Biochemist: What is the target, and where does the binder sit?

Structural biologist: It is a Type I restriction enzyme R protein N-terminal domain-containing protein from Paenibacillaceae. The site is a mostly helical surface mixing basic, polar and aromatic side chains. Structures and effects alike are computed, coming from predictions of the complex rather than measurements.

Biochemist: The target sequence is: MNKTFIENRLKNALKRLYYFDHVIISNNSHERSITHRLAIHLGEVFYEGWDIDVEYNRNLGDTKKIDVINKLVKGLKGKIDNNEDIISGRRSVYPDIIVHRRNFAENLLVVEVKKMNVSEQLEQYDIDKLKAYITEETLKYQYAAFIKIGDPENNPKFDYKVISRDEWLTQGELNFG

The starting binder, a 66-residue minibinder, is: MLERLKRIKKFLEKAKASLESIYKQMEAEPFGKSISKFKKRLLKDMIHKIDFMIDDLEVLIKEEEQ

Computed backbone of the complex, before any changes:
Amino acid sequence: MNKTFIENRLKNALKRLYYFDHVIISNNSHERSITHRLAIHLGEVFYEGWDIDVEYNRNLGDTKKIDVINKLVKGLKGKIDNNEDIISGRRSVYPDIIVHRRNFAENLLVVEVKKMNVSEQLEQYDIDKLKAYITEETLKYQYAAFIKIGDPENNPKFDYKVISRDEWLTQGELNFG
Amino acid sequence: MLERLKRIKKFLEKAKASLESIYKQMEAEPFGKSISKFKKRLLKDMIHKIDFMIDDLEVLIKEEEQ
Repeated sequence: MNKTFIENRLKNALKRLYYFDHVIISNNSHERSITHRLAIHLGEVFYEGWDIDVEYNRNLGDTKKIDVINKLVKGLKGKIDNNEDIISGRRSVYPDIIVHRRNFAENLLVVEVKKMNVSEQLEQYDIDKLKAYITEETLKYQYAAFIKIGDPENNPKFDYKVISRDEWLTQGELNFG
Repeated sequence: MLERLKRIKKFLEKAKASLESIYKQMEAEPFGKSISKFKKRLLKDMIHKIDFMIDDLEVLIKEEEQ
């Protein structure tokens, strides 16, 4: 599945979210609630045997979990003073949303969702999380996406950026603006 | 195959326009019954599904042109 098909699916799911669930966005609901509704709409467009999971914590072996945590901690040094938050569990090391085939080692898309008006440091944490997952050698997620959710009255209301694993490995940076 | 894809896209665009016209008429009606709410949501869902198909057809058409 090429990048444009991923972008079309994200765009459609976001349009559905804003039409059908605008009350949750307008009420400044917690990001987890918005992410849950978005995942439901993604299920409408990723239908060819794809599984949509939220904060998926499937059994990474203890060594692999430690490696992911260590990459996140190292990536955050000098950018965000949140290493305690990761160790304490106040910040999740799991992706907001994944699109994969459970038990088949076929990982299509890793997604992080953030409200537009949060600090650049909080946004950078999510970008670093995407980096850790898309570069992980055994998971091999094909795409990463960063989604920004704004108030329904904003212009633009939402934004998204998609990058492939190949683009990431050759360019070395994500530009989620 | 290219001309067939373009024809299908044209038919979907016409169907979408017709559904949008019906939806616009329902927006102008007094709102108060749960059945009316259900019909409006169903039409909007159908419009989103057609938009999704048109977007994917555009990718297939561009690939065929190359």

How do they meet?

Structural biologist: Mainly through the binder's second helix. It runs from the target's Y19 and F20, past R16, K15, N12, K11, R9 and N8, to F5, T4 and N2. From the first helix, binder Y23 packs against target Y19 and hydrogen-bonds to it.

Biochemist: In the first round, does F52L strengthen the binding of the binder to the target?

Structural biologist: Yes, predicted binding is much stronger. Binder F52 lies against the target's R9, N12, V45 and Y47. Leucine keeps the first three, gives up Y47 and adds N8. A smaller hydrophobic side chain probably fits better among these residues. This design becomes the current lead.

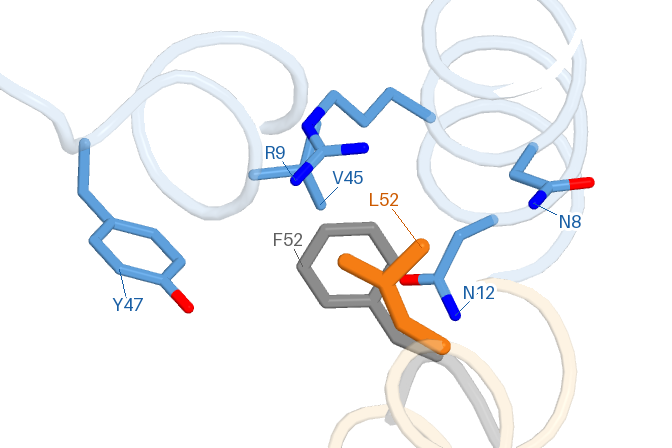
F52L beside target N8, R9, N12, V45 and Y47, with the old side chain gray, the new one orange and target residues blue. These views use one predicted model apiece and draw its polar contacts as dashes; the discussion ignores those that don't recur across predictions.

Biochemist: Is binding enhanced by the L52H variant?

Structural biologist: No, it is predicted to be greatly diminished. Leucine's packing against target N8, R9, N12 and V45 gives way to a complex that cannot be placed reliably, so I can't describe new contacts. A polar ring may be costly to bury here. Leucine stays.

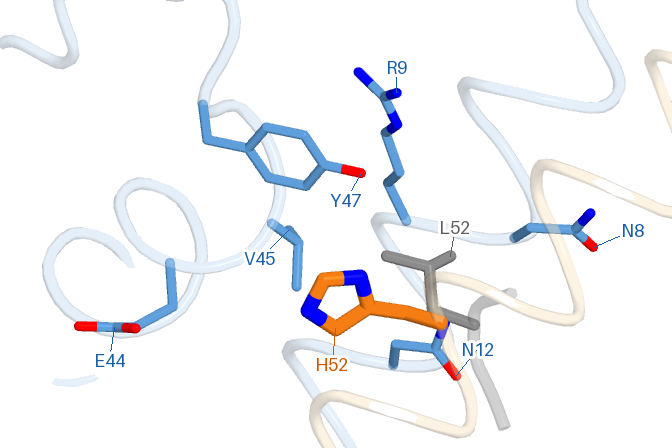
L52H with target N8, R9, N12, E44, V45 and Y47.

Biochemist: What happens to binding if we go with D56Q?

Structural biologist: It gets far weaker in the prediction. Binder D56 packs on target F5, hydrogen-bonds to N8 and forms a salt bridge with R9. With glutamine, the binder's placement becomes uncertain. Losing the charge that pairs with R9 is a likely cause, though the extra length could matter too. We keep aspartate.

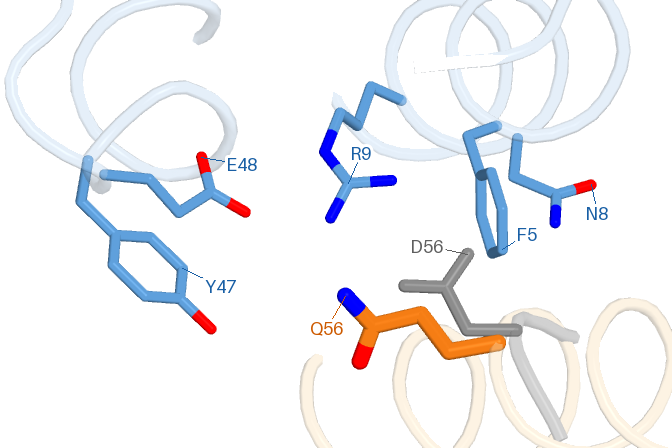
D56Q laid onto the earlier design's pose, with target F5, N8, R9, Y47 and E48.

Biochemist: Could D45E weaken the interaction?

Structural biologist: Yes, it is expected to. Glutamate preserves the salt bridge to target R16 and adds packing on F20, but brings its negative charge close to the target's E44. Binder L52 also loses N8, R9 and N12, while it and D56 pick up target Y47. Repulsion and a shifted helix could both contribute. The current lead stands.

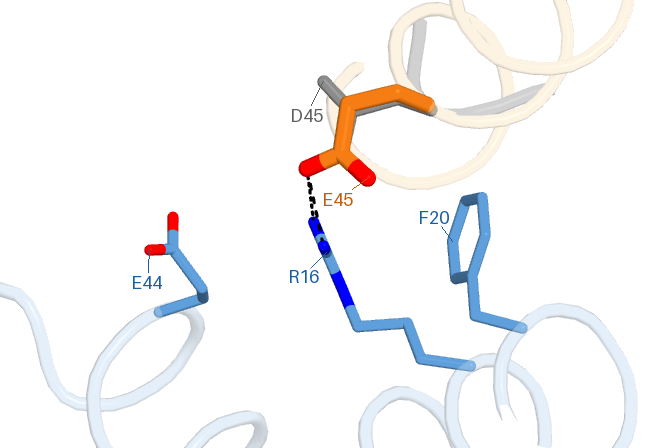
D45E with target R16, F20 and E44.

Biochemist: How would you classify L60W: enhancing, neutral or detrimental for affinity?

Structural biologist: Neutral, as modelled. Binder L60 only grazes target F5, and tryptophan finds no lasting contact, so the added bulk seems to buy nothing. Binder Y23 also loses its packing on target Y19, at little apparent cost. Leucine remains.

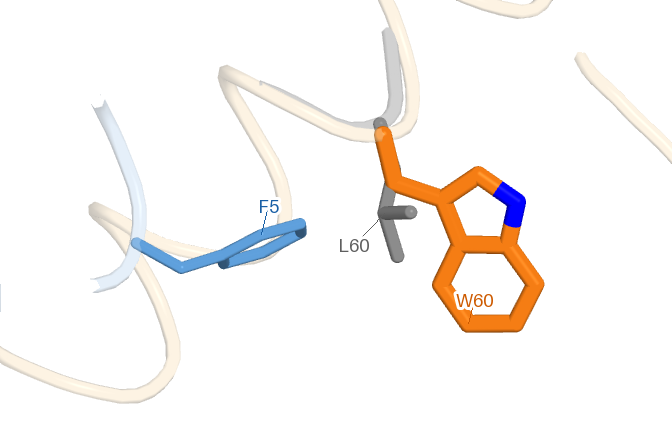
L60W with target F5.

Biochemist: Does R41V strengthen binding?

Structural biologist: No, predicted binding gets weaker. Valine packs on target F20, as arginine does, but farther along the helix binder L52 loses N8, R9 and N12, and both L52 and D56 meet target Y47. A short, branched residue may seat the helix differently. Arginine stays.

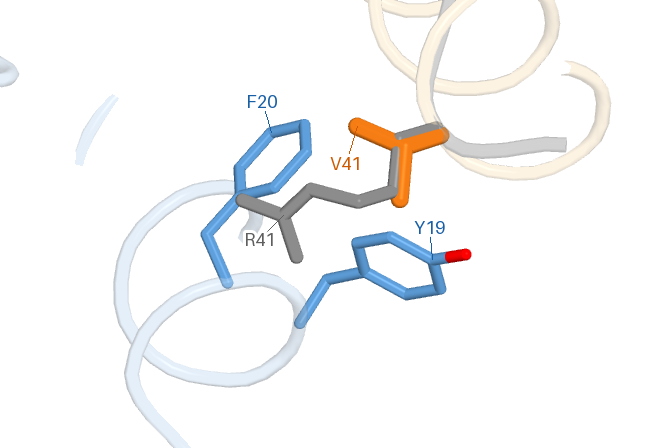
R41V with target Y19 and F20.

Biochemist: Is binding enhanced by R41I?

Structural biologist: No, the prediction has it diminished. Isoleucine also touches target F20, as does binder H48 now, and the same contacts with target Y47 appear. Binder L52 loses N8 and N12, and D55 loses its salt bridge to target K11. Hydrophobic contact with F20 is apparently not enough, so this isn't carried forward.

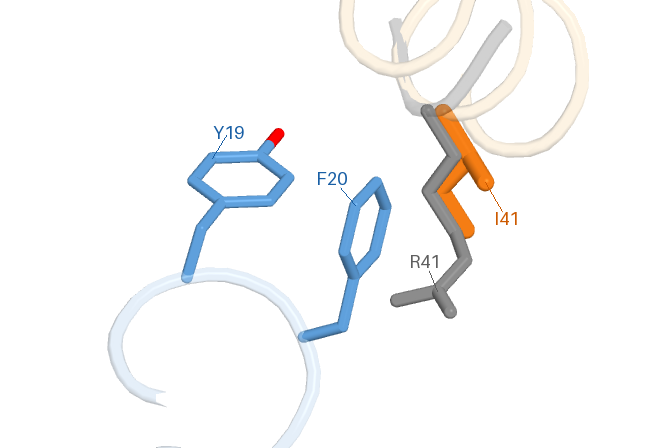
R41I with target Y19 and F20.

Biochemist: What happens if we go with V59T?

Structural biologist: Computed binding improves. Threonine is nearly valine's shape and keeps the packing against target T4 and F5, while its hydroxyl allows a new hydrogen bond to N8. That added bond, with the fit preserved, plausibly explains the gain. T59 joins L52 in the current lead.

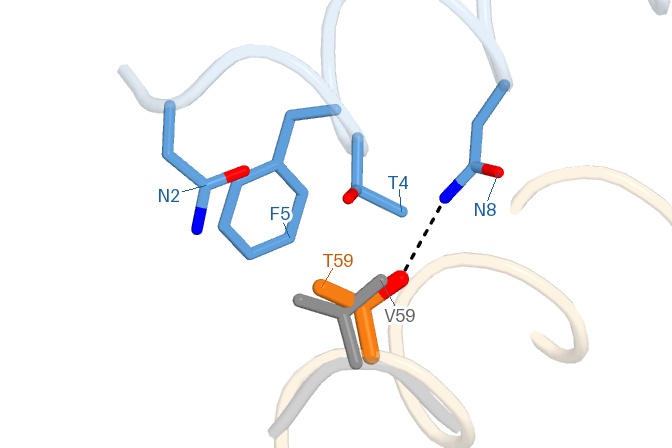
V59T with target N2, T4, F5 and N8.

Biochemist: Could K44M together with D51E weaken the interaction?

Structural biologist: Unlikely; the pair is predicted to strengthen it. Methionine packs on target Y19 and F20 as lysine does, but without a charge. Binder D51 only brushes target N12 and K15, whereas the longer glutamate forms a salt bridge with K15. Binder H48 loses a contact with Y19. Both substitutions make chemical sense, but I can't divide the credit. Both enter the current lead.

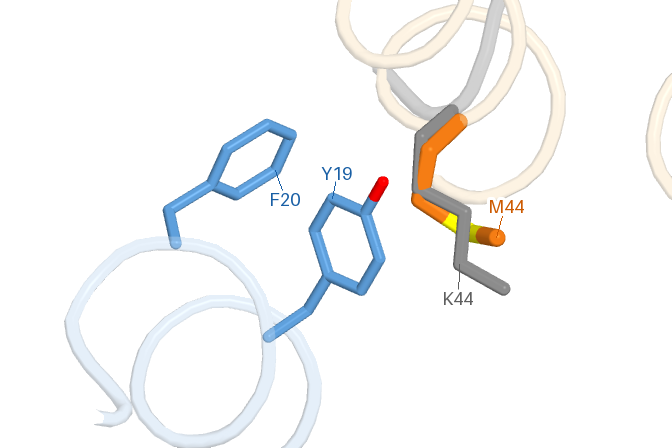
K44M with target Y19 and F20.

Biochemist: Is the binder's A15T enhancing, neutral or detrimental?

Structural biologist: Neutral, by the prediction. This position is in the first helix, and neither alanine nor threonine holds a contact with the target, which probably explains the indifference. Alanine stays.

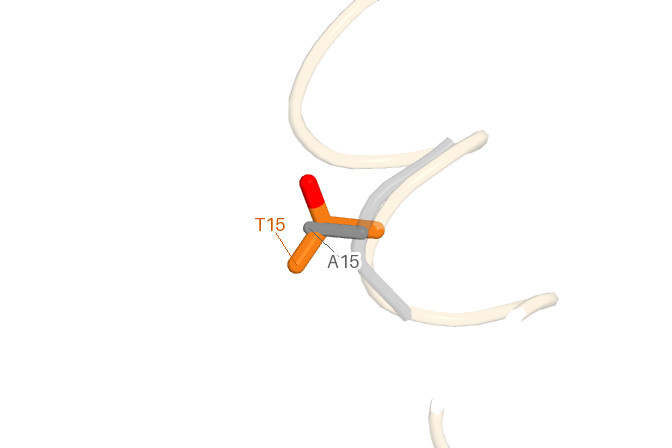
A15T, with no target residue near enough to draw.

Biochemist: Does H48F with K49D strengthen binding?

Structural biologist: No, modelled binding stays about the same. Phenylalanine keeps histidine's backbone hydrogen bond to target N12 and its packing on K15 and R16, and adds Y19 and F20. Binder K49 hardly reaches R16; aspartate forms a salt bridge there, but binder D45 loses its own. One bridge replaces another, and the extra packing brings no evident net gain. Neither substitution is kept.

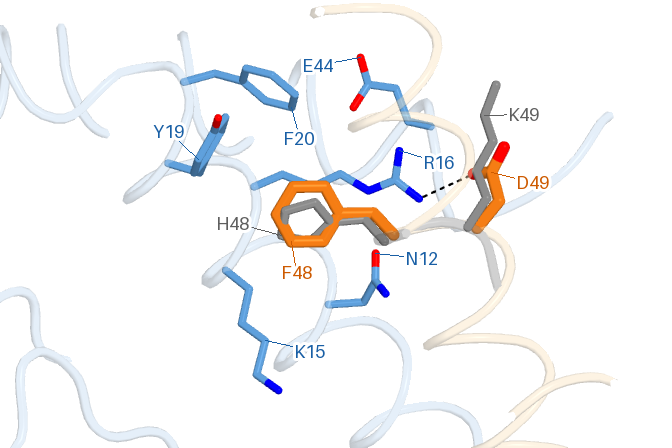
H48F and K49D with target N12, K15, R16, Y19, F20 and E44.

Biochemist: Is binding enhanced by R41K?

Structural biologist: No, it is predicted to be essentially unaltered. Lysine packs on target F20 like arginine. Set beside valine and isoleucine, that suggests this position prefers a long, flexible, positive side chain, though I can't separate shape from charge. R41 remains.

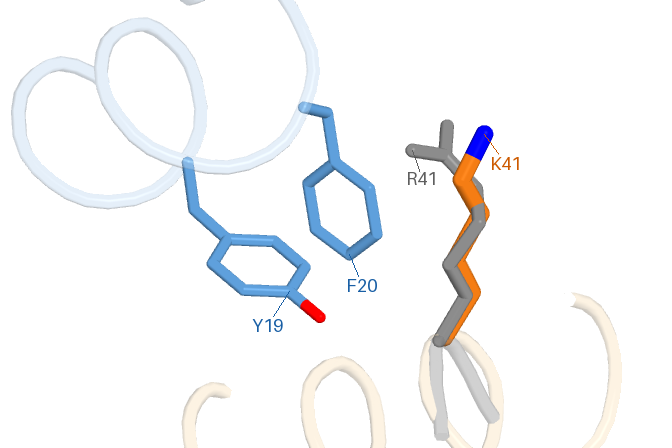
R41K with target Y19 and F20.

Biochemist: What happens if we go with D55E and E63K?

Structural biologist: Expected binding gets much weaker. E55 still packs on target N8 and pairs with K11, but the backbone hydrogen bond to N8 goes, as does binder D56's bond to N8. Lysine at 63 trades glutamate's hydrogen bond to target N2 for a glancing contact. These lost bonds probably account for the drop, though either substitution could be responsible. The current lead is unchanged.

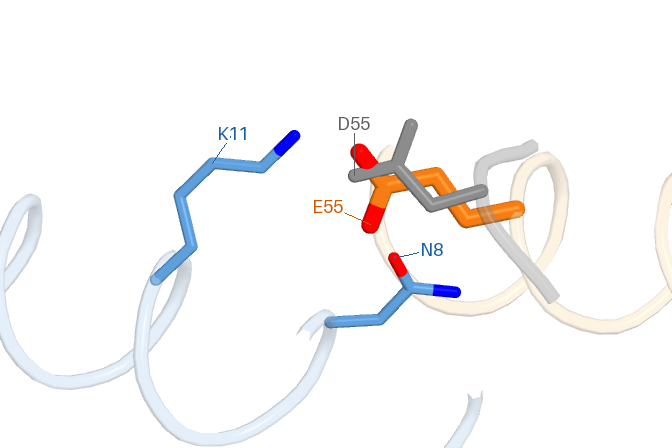
D55E with target N8 and K11.

Biochemist: Could D45G weaken the interaction?

Structural biologist: Unlikely; the prediction stays similar. Glycine gives up the salt bridge to target R16 and scarcely meets F20, while binder H48 regains packing on Y19. So that bridge looks dispensable, and glutamate's earlier penalty probably comes from what it adds near target E44. With no gain, D45 stays.

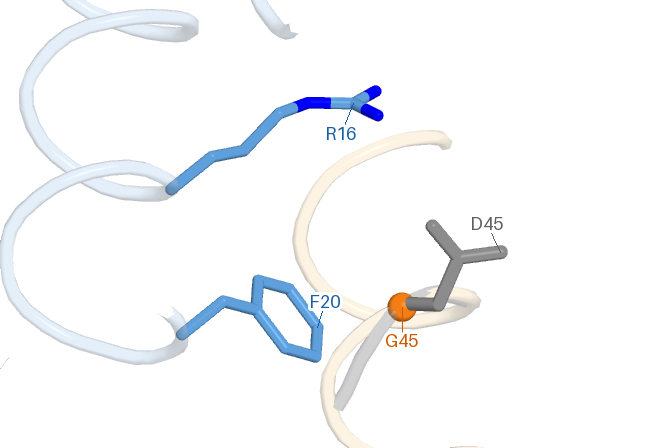
D45G with target R16 and F20.

Biochemist: How would you classify H48N combined with L52E?

Structural biologist: Strongly detrimental to predicted affinity. Asparagine keeps only the packing on target R16, losing K15 and the backbone bond to N12. Glutamate holds N12 and V45 and forms a salt bridge with R16, but loses N8 and R9. Binder D55 and D56 exchange their hydrogen bonds to target N8 for bonds to N12 and Y47, respectively. This fits the idea that position 52 dislikes polar residues, but H48N may share the blame. Both are dropped.

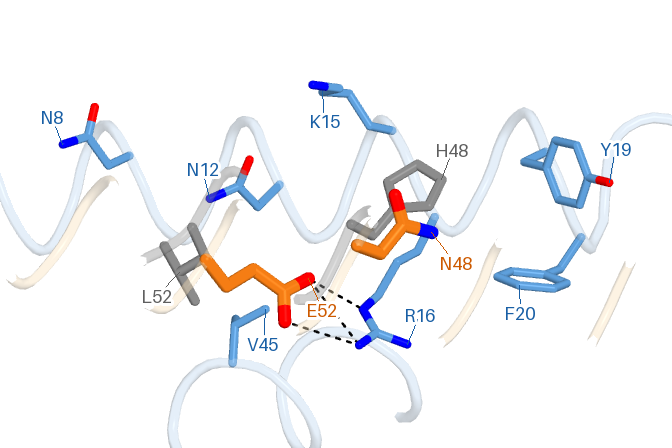
L52E and H48N with target N8, N12, K15, R16, Y19, F20 and V45.

Biochemist: Does K40W strengthen binding?

Structural biologist: No, computed binding gets weaker. Binder K40 just skims target Y19, and tryptophan makes no sustained contact, while binder H48 gains packing on Y19. These contacts don't explain the decline. Lysine stays.

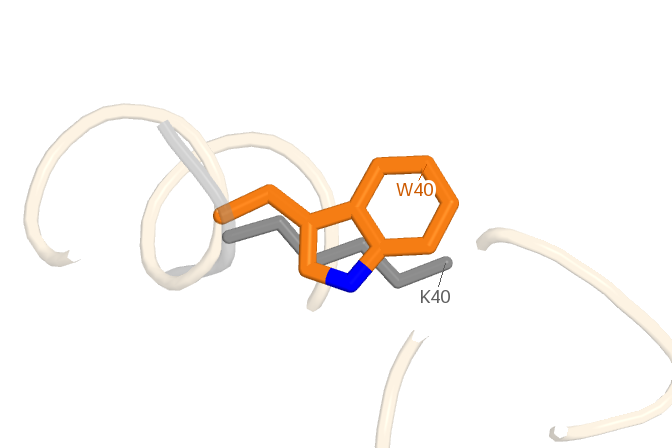
K40W, with no target residue close enough to draw.

Biochemist: Is binding enhanced by M44Y with L60F?

Structural biologist: No, it is diminished in the prediction. Tyrosine packs on target Y19 and F20 like methionine, but phenylalanine at 60 makes only faint contact with F5, where leucine now packs. Binder Y23 loses its packing on Y19, L52 loses N8, and D55 loses its backbone bond to N8, while L52 and D56 again meet target Y47. The extra bulk may displace the helix, though I can't say which ring matters more. Neither is kept.

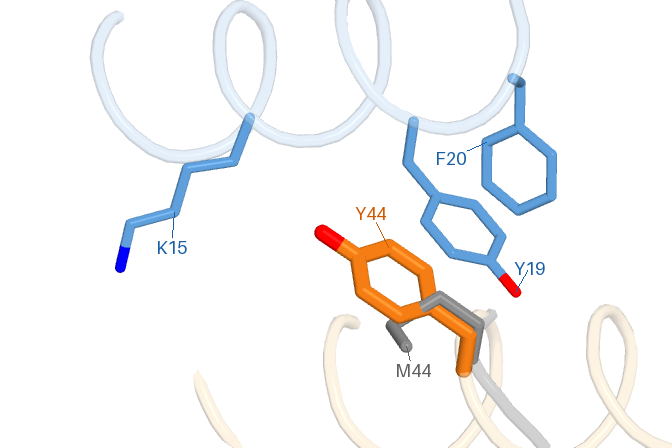
M44Y with target K15, Y19 and F20.

Biochemist: Which design is best overall?

Structural biologist: The one carrying F52L, V59T, K44M and D51E. It is predicted to bind far better than the starting binder, with a confidently modelled interface. Its sequence is: MLERLKRIKKFLEKAKASLESIYKQMEAEPFGKSISKFKKRLLMDMIHKIELMIDDLETLIKEEEQ

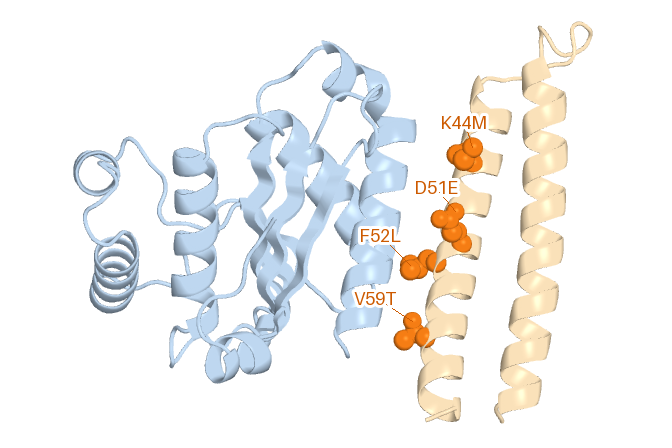
The whole final complex, with the target pale blue, the binder pale orange and the side chains that differ from the start as orange spheres.

Biochemist: So what does this target want from a binder?

Structural biologist: The predictions favor a helix anchored around the target's N8. Binder position 52 does best with leucine, a compact hydrophobic residue against N8, R9, N12 and V45. Aspartates at 55 and 56 pair with target K11 and R9 and also hydrogen-bond to N8, the first through a backbone bond. Threonine at 59 adds another bond to N8 while packing on T4 and F5, and E63 reaches N2.

Toward the other end, they favor methionine at 44 against target Y19 and F20, together with glutamate at 51 for target K15. Arginine or lysine suits position 41, and binder Y23 and H48 add packing, while the salt bridge from binder D45 appears optional.

They argue against polar residues at 52, glutamine at 56, glutamate at 45, valine or isoleucine at 41, and the pairing of D55E with E63K. Large aromatics at 40, 44 or 60 bring no predicted benefit in the variants tried. Several weaker designs also trade contacts with target N8 for contacts with Y47, so a new contact is best judged by whether that anchor survives.